Target, a CopG family transcriptional regulator from Chloroflexota: MAHETLDLSSLTEQDRFLTEEEDRAIMENIAQTNFGMSLAEFTKAWMAGEFDDDHERHGDVISLAMMLPEYWTK

Starting antibody Fv: VH: DVKLQESGGGLVQPGGSLKLSCAASGFTLSGYLFSWVRQTPEKRLEWVAYIFGGNGPAYYPDTVKGRFTISRDNAKNTLYLQMNSLKEDTAMYYCARMVGYLSARSAKEVWGAGTTVTVSS VL: DIQMTQSPSSLSASLGGKVTITCKASQDVSFNLAWYQHKPGKGPRLLIHYAFLLIPGIPSRFSGSGSGRDYSFSISNLEPEDIATYYCLQYYGTFTFGGGTKLEIK

Backbone model:
């Protein structure tokens, strides 16, 4: 499924307040870029503890997990 | 009103222990990410723990790992910080509910006013 | 173990003016950087997260920019209520605050 990819390089000081759709698009882009996953796939894996031993990607994992407050609960 | 209130600070000798409490009111504590942050006498802010919601993991910097334990009691709607083997840990300790769903849009960070811990010989 | 170097440690500026504070990380933090305002007797107040995203309710005269290791925070049209200490926070896996910048308005 194609989705509109938000180009982070196009954001400026004037783009300081984003819609819920834009916030989700940022998270989708991060999930795809860093994990090759949709946001939904990342969230399912996170909730299942699949990243608990992933020391090499710890920064990327925690950074994305912290953006998803409804998915912080395991 | 959504509030967090820390308590349990005080004067303690080096090597001693304290348990800080952080009582939540106006919201249920479960399901949120929480942290403890301290401000040193030199006015630096230092992270000392955070815990994901539910049965989620807790994380600590090396400076306190093995000595401090963050925990929550959902029935009491209270977050805790158990501090052992105290040494250069004098600071004002804050608890915080970190930014929630779609962090910029749906939930606000909530901070307490802090509780002071003084470690002196 | 990500180190944050915040500059300057203090600023003095005039009402209506503009100030800029910088933070440099010891490694790439991929926009995982926030800016906080801290006033005595209160907990810190989150202003900006993800380097440039303004928290709802925060005045638009606050702004952030940067990428990689290098980040900037500005306050334009300074008001008396902006007197505070400002901190950056990197949150890429761990949390590290910058050393803080005390802002005074003369």
């Amino acid at each position: 499924m194609a989705h509109e990819t938000l180009d982070l390089s196009s954001l400026t000081e004037q783009d300081r307040f984003l819609t819920e759709e834009e916030d989700r698009a940022i998270m989708e882009n991060i999930a795809q870029t860093n994990f090759g996953m949709s946001l939904a796939e990342f969230t399912k894996a996170w909730m299942a503890g699949e990243f608990d031993d992933d020391h090499e990607r710890h920064g990327d994992v925690i950074s994305l997990a912290m953006m998803l407050p409804e998915y912080w609960t395991k | 009103d959504v509030k967090l209130q820390e308590s349990g600070g005080g004067l303690v000798q080096p090597g001693g222990s304290l348990k800080l409490s952080c009582a939540a009111s106006g919201f249920t504590l479960s399901g949120y990410l929480f942290s403890w942050v301290r401000q040193t006498p030199e006015k630096r802010l230092e992270w000392v723990a955070y815990i994901f919601g539910g049965n989620g993991p807790a994380y600590y910097p090396d400076t306190v790992k093995g000595r401090f334990t963050i925990s929550r009691d959902n029935a009491k709607n209270t977050l805790y910080l158990q501090m052992n083997s105290l040494k250069e840990d004098t600071a004002m300790y804050y608890c915080a509910r970190m930014v929630g769903y779609l962090s910029a849009r749906s939930a606000k960070e909530v901070w307490g006013a802090g509780t002071t811990v003084t470690v002196s010989s | 173990d990500i180190q944050m170097t915040q500059s300057p440690s203090s600023l003095s500026a005039s009402l209506g003016g503009k100030v800029t504070i910088t933070c440099k990380a010891s490694q790439d933090v991929s926009f995982n950087l926030a800016w906080y305002q801290h006033k005595p007797g209160k907990g810190p107040r989150l202003l900006i997260h993800y380097a440039f995203l303004l928290i709802p309710g925060i005045p638009s005269r606050f702004s952030g920019s940067g990428s990689g290791r290098d980040y900037s925070f500005s306050i334009s049209n300074l008001e008396p209520e902006d007197i505070a200490t400002y901190y950056c926070l990197q949150y890429y896996g761990t949390f590290t605050f910058g050393g803080g910048t005390k802002l005074e308005i003369k």

The site is largely helical. The heavy chain (HC) meets a hydrophobic patch of target W46, I62, A65 and M66, while the light chain (LC) reaches target R16, F17, L18 and D60. Binder residues carry HC or LC, target residues carry no prefix, and numbering is sequential along each chain. All structures and outcomes here are computed, not measured.

## Candidate 1

LC Y92, in CDR-L3, packs against G59 and D60 and hydrogen-bonds to D60. What's the predicted verdict on LC Y92V?

Result: Unfavorable, with much weaker binding predicted and no reliable pose. Valine probably lacks both the reach and the hydroxyl this site needs.

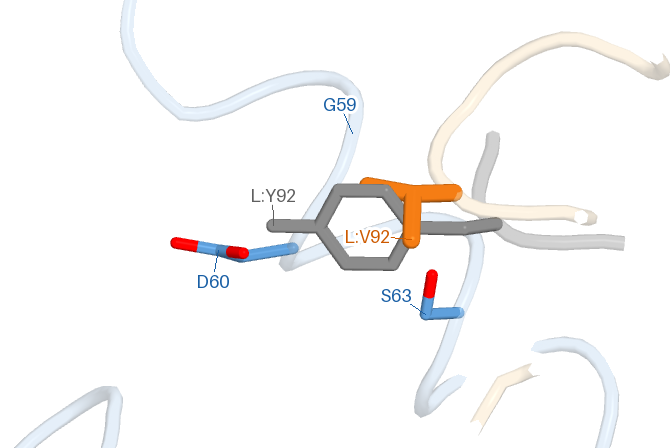
LC Y92V near G59, D60 and S63, with the old side chain gray, the new one orange and target residues blue. Throughout, dashed lines are the polar contacts of just the one model drawn; some don't hold up in repeat predictions, and the text doesn't count them.

## Candidate 2

HC Y50, in CDR-H2, rests against I62. What is the expected outcome of HC Y50G?

Result: Probably greatly diminished binding. The model cannot place the binder with confidence, perhaps because losing the ring leaves a hole beside the hydrophobic patch.

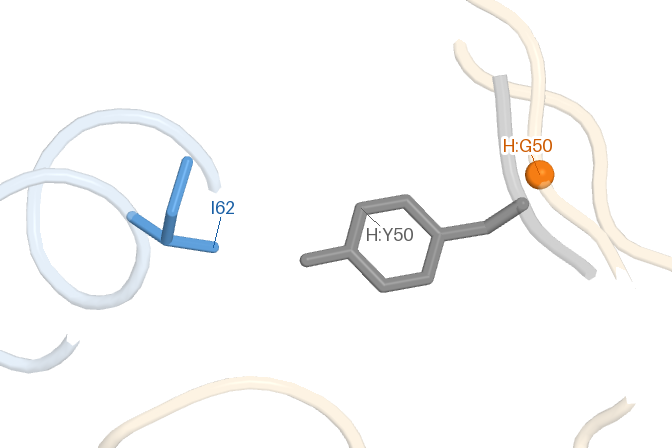
HC Y50G near I62, overlaid on the earlier pose.

## Candidate 3

HC Y50 touches I62, and LC L53, in CDR-L2, touches L18. Would a colleague be right to expect poorer binding from HC Y50R + LC L53R?

Result: Yes, predicted binding is far poorer, with no dependable pose. Both edits put charge against hydrophobic residues, but this pair cannot apportion blame.

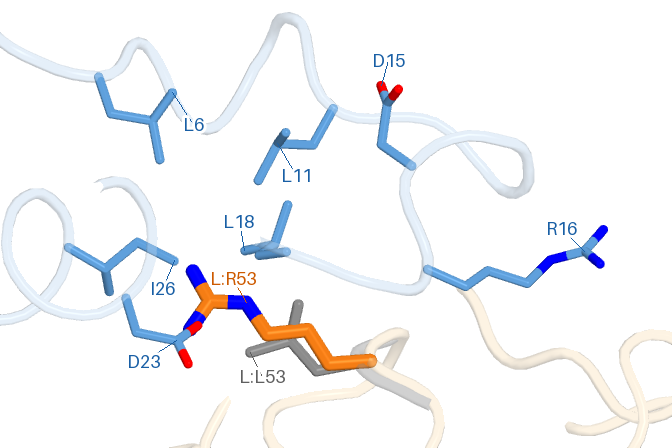
LC L53R near R16, L18 and D23, overlaid on the earlier pose.

## Candidate 4

Does HC Y50R alone, replacing the ring against I62, strengthen or weaken the modelled complex?

Result: It weakens it greatly, again leaving no convincing pose. This edit suffices to explain the previous result, so the effect of LC L53R stays unknown. Since glycine and arginine both fare badly, the position seems to need uncharged bulk.

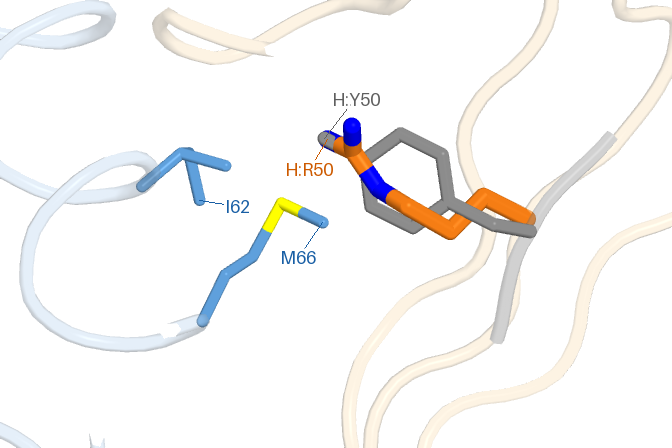
HC Y50R near I62 and M66, overlaid on the earlier pose.

## Candidate 5

HC L102, in CDR-H3, grazes D23, M27 and M67; LC N32, in CDR-L1, grazes S63 and M67. Does HC L102H + LC N32Y reduce predicted affinity?

Result: No, it stays about level, and the starting design remains the running best. The histidine hydrogen-bonds to D23 and packs against D23 and M27, while the tyrosine lies against S63 and M67. These added contacts bring no evident net gain.

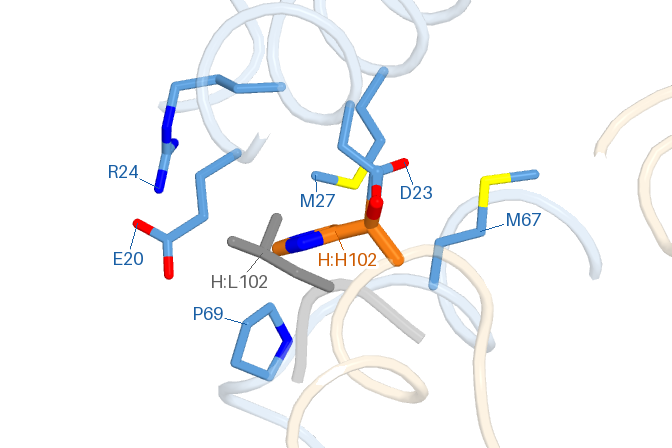
HC L102H near D23, M27 and M67.

## Candidate 6

HC R105, in CDR-H3, lies against E20. Is HC R105Y predicted to bind more strongly or more weakly than the running best?

Result: More strongly, and the edit is kept. Tyrosine still meets E20, and the HC S103 backbone gains a hydrogen bond to D23. Despite the acidic neighbor, positive charge appears dispensable; the ring may seat the loop better.

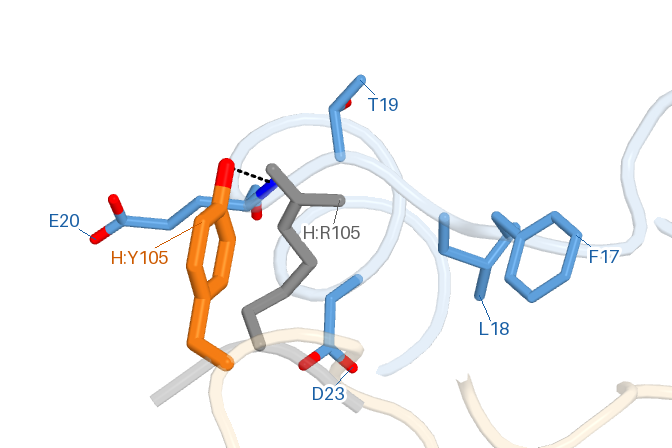
HC R105Y near F17, L18, E20 and D23.

## Candidate 7

Return to LC Y92, which contacts G59 and D60. What's the computed verdict on LC Y92R?

Result: Unfavorable, with far weaker predicted binding. Rather than pairing with D60, arginine hydrogen-bonds to target N34 in a shifted pose, and HC F52 loses M66. Taken with valine, this suggests that tyrosine's flat ring and hydroxyl help fix the binder's position.

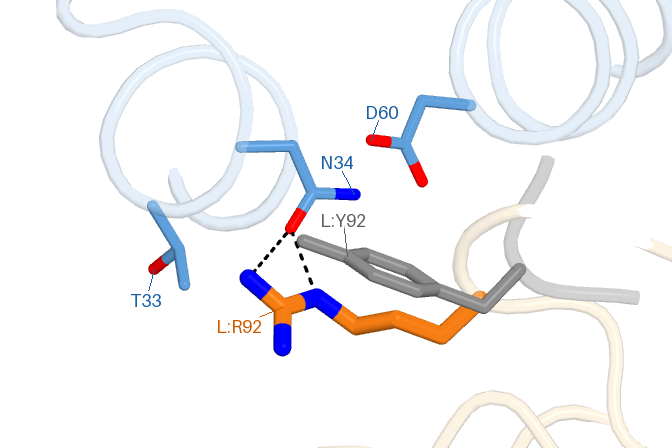
LC Y92R near T33, N34 and D60, with the old binder overlaid on the new pose.

## Candidate 8

HC Y101, in CDR-H3, originally touched E70 but now only brushes M66. What outcome do we expect from HC Y101Q?

Result: Probably improved binding, and the edit carries forward. Glutamine packs against P69, and HC S103 reaches E20. A slimmer, flexible side chain may fit where the ring was doing little.

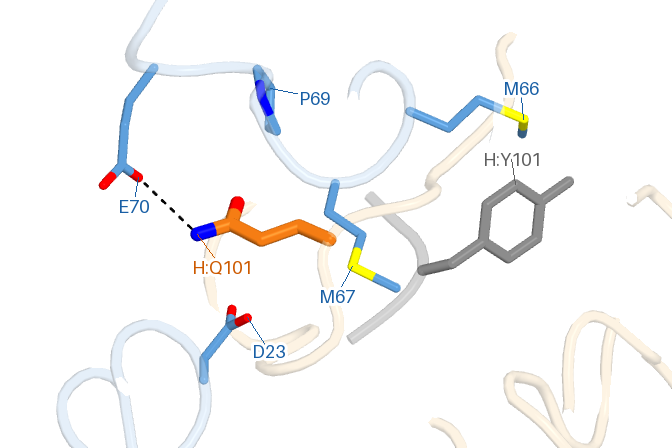
HC Y101Q near M66, P69 and E70.

## Candidate 9

HC G100, in CDR-H3, scarcely reaches M66 and M67; LC F52, in CDR-L2, packs against L11. Is a colleague right to predict poorer binding for HC G100L + LC F52V?

Result: No, predicted binding is stronger, and both edits join the running best. Leucine covers M66 and valine meets L8, while HC Y50 gains M66 and HC Q101 gains M67. Better hydrophobic packing plausibly outweighs lost hydrogen bonds to D23 and S63, though neither edit can be credited alone.

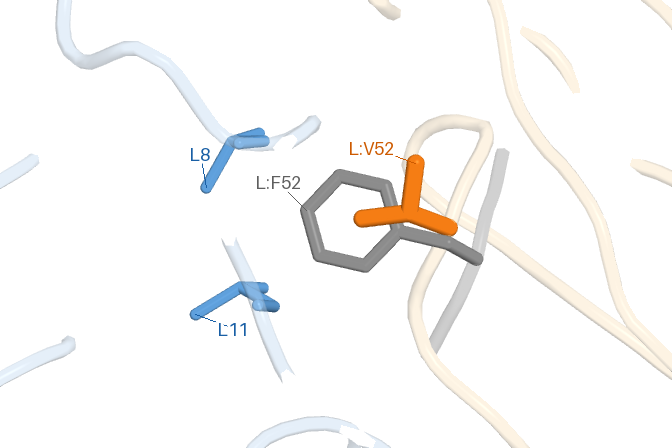
LC F52V near L8 and L11.

## Candidate 10

LC D28, in CDR-L1, has no lasting contact with the target. Does LC D28A strengthen or weaken the predicted complex?

Result: It does neither and is not adopted. Alanine makes no stable contact either, so the position probably lies outside the working interface.

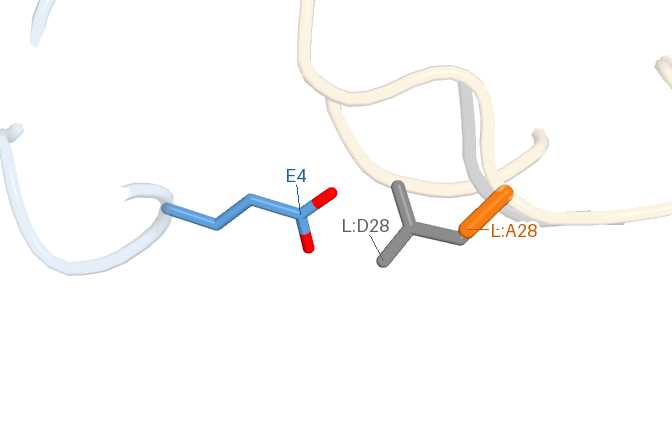
LC D28A with target E4.

## Candidate 11

LC F31, in CDR-L1, sits against L8. Does LC F31I reduce computed affinity?

Result: Yes, it reduces it. Isoleucine touches L6 and L8, but LC Y50 loses L8, LC L53 trades R16 for L8, and HC Q101 loses M67. The ring may hold this end of the target in a better arrangement.

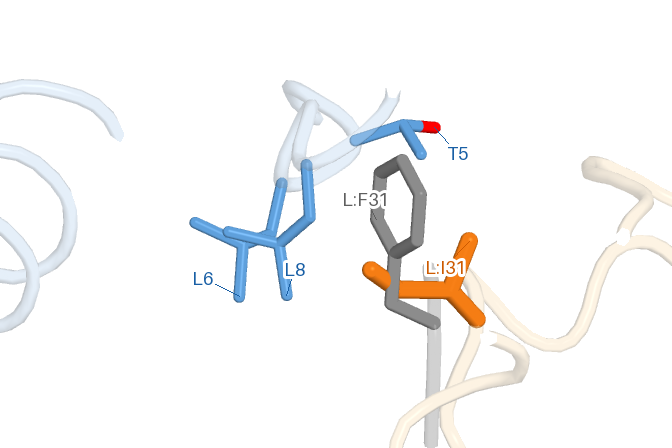
LC F31I near T5, L6 and L8.

## Candidate 12

HC L102 now nestles among L18, D23, I26 and M67. Is HC L102P a stronger or weaker binder in the model?

Result: Much weaker. Proline retains only D23 and M67, and HC Y105 loses F17 and L18, which it had come to contact. Proline's short, rigid ring probably underfills the pocket and distorts CDR-H3.

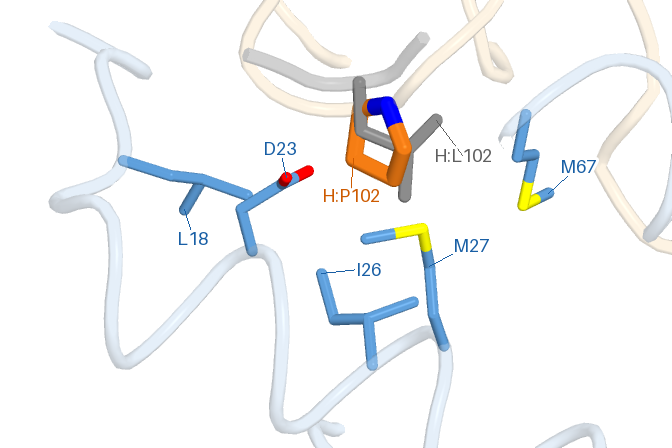
HC L102P near L18, D23, I26 and M67.

## Candidate 13

LC S30, in CDR-L1, makes no consistent target contact. What's the modelled verdict on LC S30G?

Result: Indifferent, with no real change predicted, so serine stays. Glycine just brushes A2, and LC L53 loses R16 without apparent cost. The position seems peripheral.

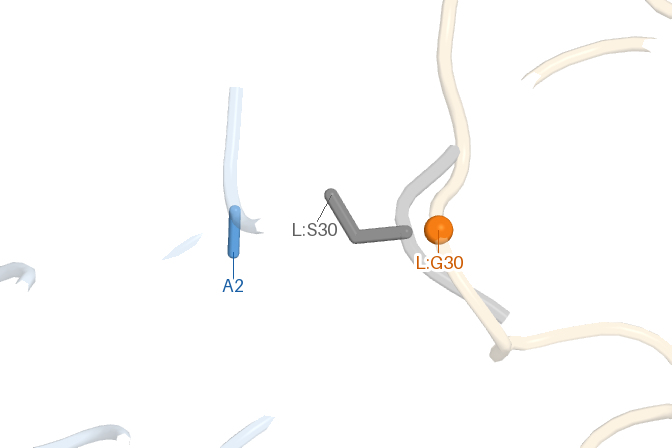
LC S30G near A2.

## Candidate 14

HC F52, in CDR-H2, spans W46, I62, A65 and M66. What is the expected outcome of HC F52I?

Result: Probably sharply diminished binding. Isoleucine touches only W46 and W72; HC P57 also loses W46, and HC Y105 loses F17 and L18. Hydrophobicity alone seems insufficient, since the branched chain does not cover the patch as the ring did.

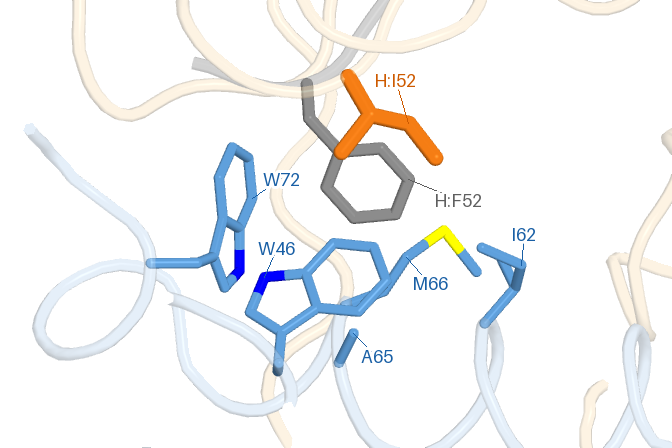
HC F52I near W46, I62, A65, M66 and W72.

## Candidate 15

LC N32 still only skims S63 and M67. Is a colleague right to expect poorer binding from LC N32Y alone?

Result: Yes, predicted binding falls. Tyrosine packs against S63 and M67, and the LC G93 backbone bonds to S63, but HC Y105 loses F17 and L18. The added bulk may displace CDR-H3. Its earlier neutral showing came with HC L102H and a different CDR-H3, so context may matter.

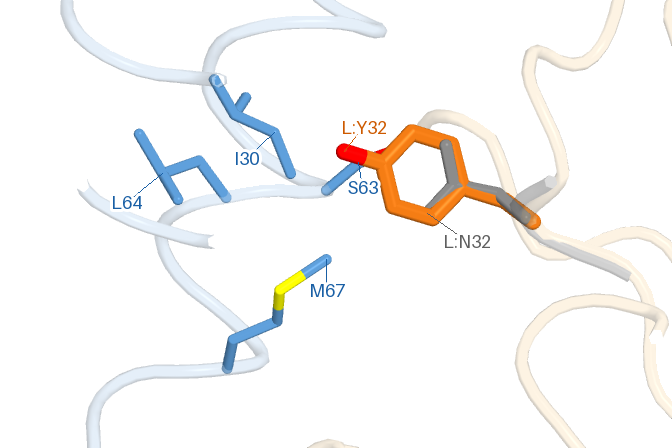
LC N32Y near I30, S63, L64 and M67.

## What the predictions favor

The overall best is candidate 9, carrying HC G100L + HC Y101Q + HC R105Y + LC F52V: VH: DVKLQESGGGLVQPGGSLKLSCAASGFTLSGYLFSWVRQTPEKRLEWVAYIFGGNGPAYYPDTVKGRFTISRDNAKNTLYLQMNSLKEDTAMYYCARMVLQLSAYSAKEVWGAGTTVTVSS VL: DIQMTQSPSSLSASLGGKVTITCKASQDVSFNLAWYQHKPGKGPRLLIHYAVLLIPGIPSRFSGSGSGRDYSFSISNLEPEDIATYYCLQYYGTFTFGGGTKLEIK

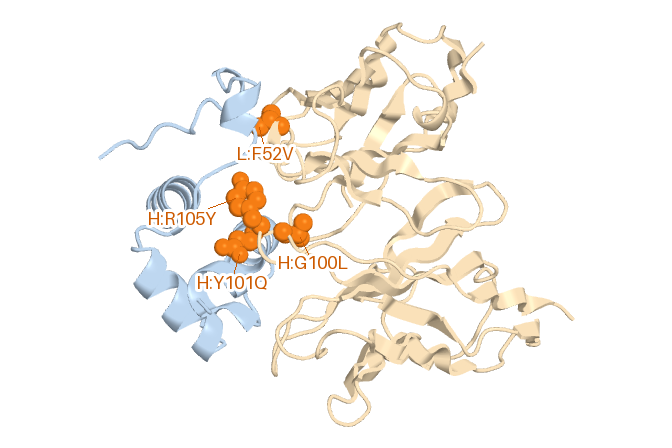
The whole final complex, with the target pale blue, the binder pale orange and changed side chains as orange spheres.

Its predicted binding is far better than the starting design's, though confidence in the interface is moderate.

The predictions favor aromatic rings at HC F52 and HC Y50 over the patch around I62 and M66, at LC Y92 for packing and hydrogen bonding with D60, and at LC F31 against L8. In CDR-H3, they favor HC L102 beside L18 and I26, flexible HC Q101 near M67, and HC Y105 on F17 and L18. HC L100 on M66 and LC V52 on L8 are supported only as a pair. Backbone hydrogen bonds from LC L54 and LC S60 to R16 persist but were not tested.

LC D28 and LC S30 appear tolerant. The predictions argue against shrinking the key rings, placing arginine at HC 50 or LC 92, putting proline at HC 102, and adding bulk at LC 32 that costs HC Y105 its hold on the target.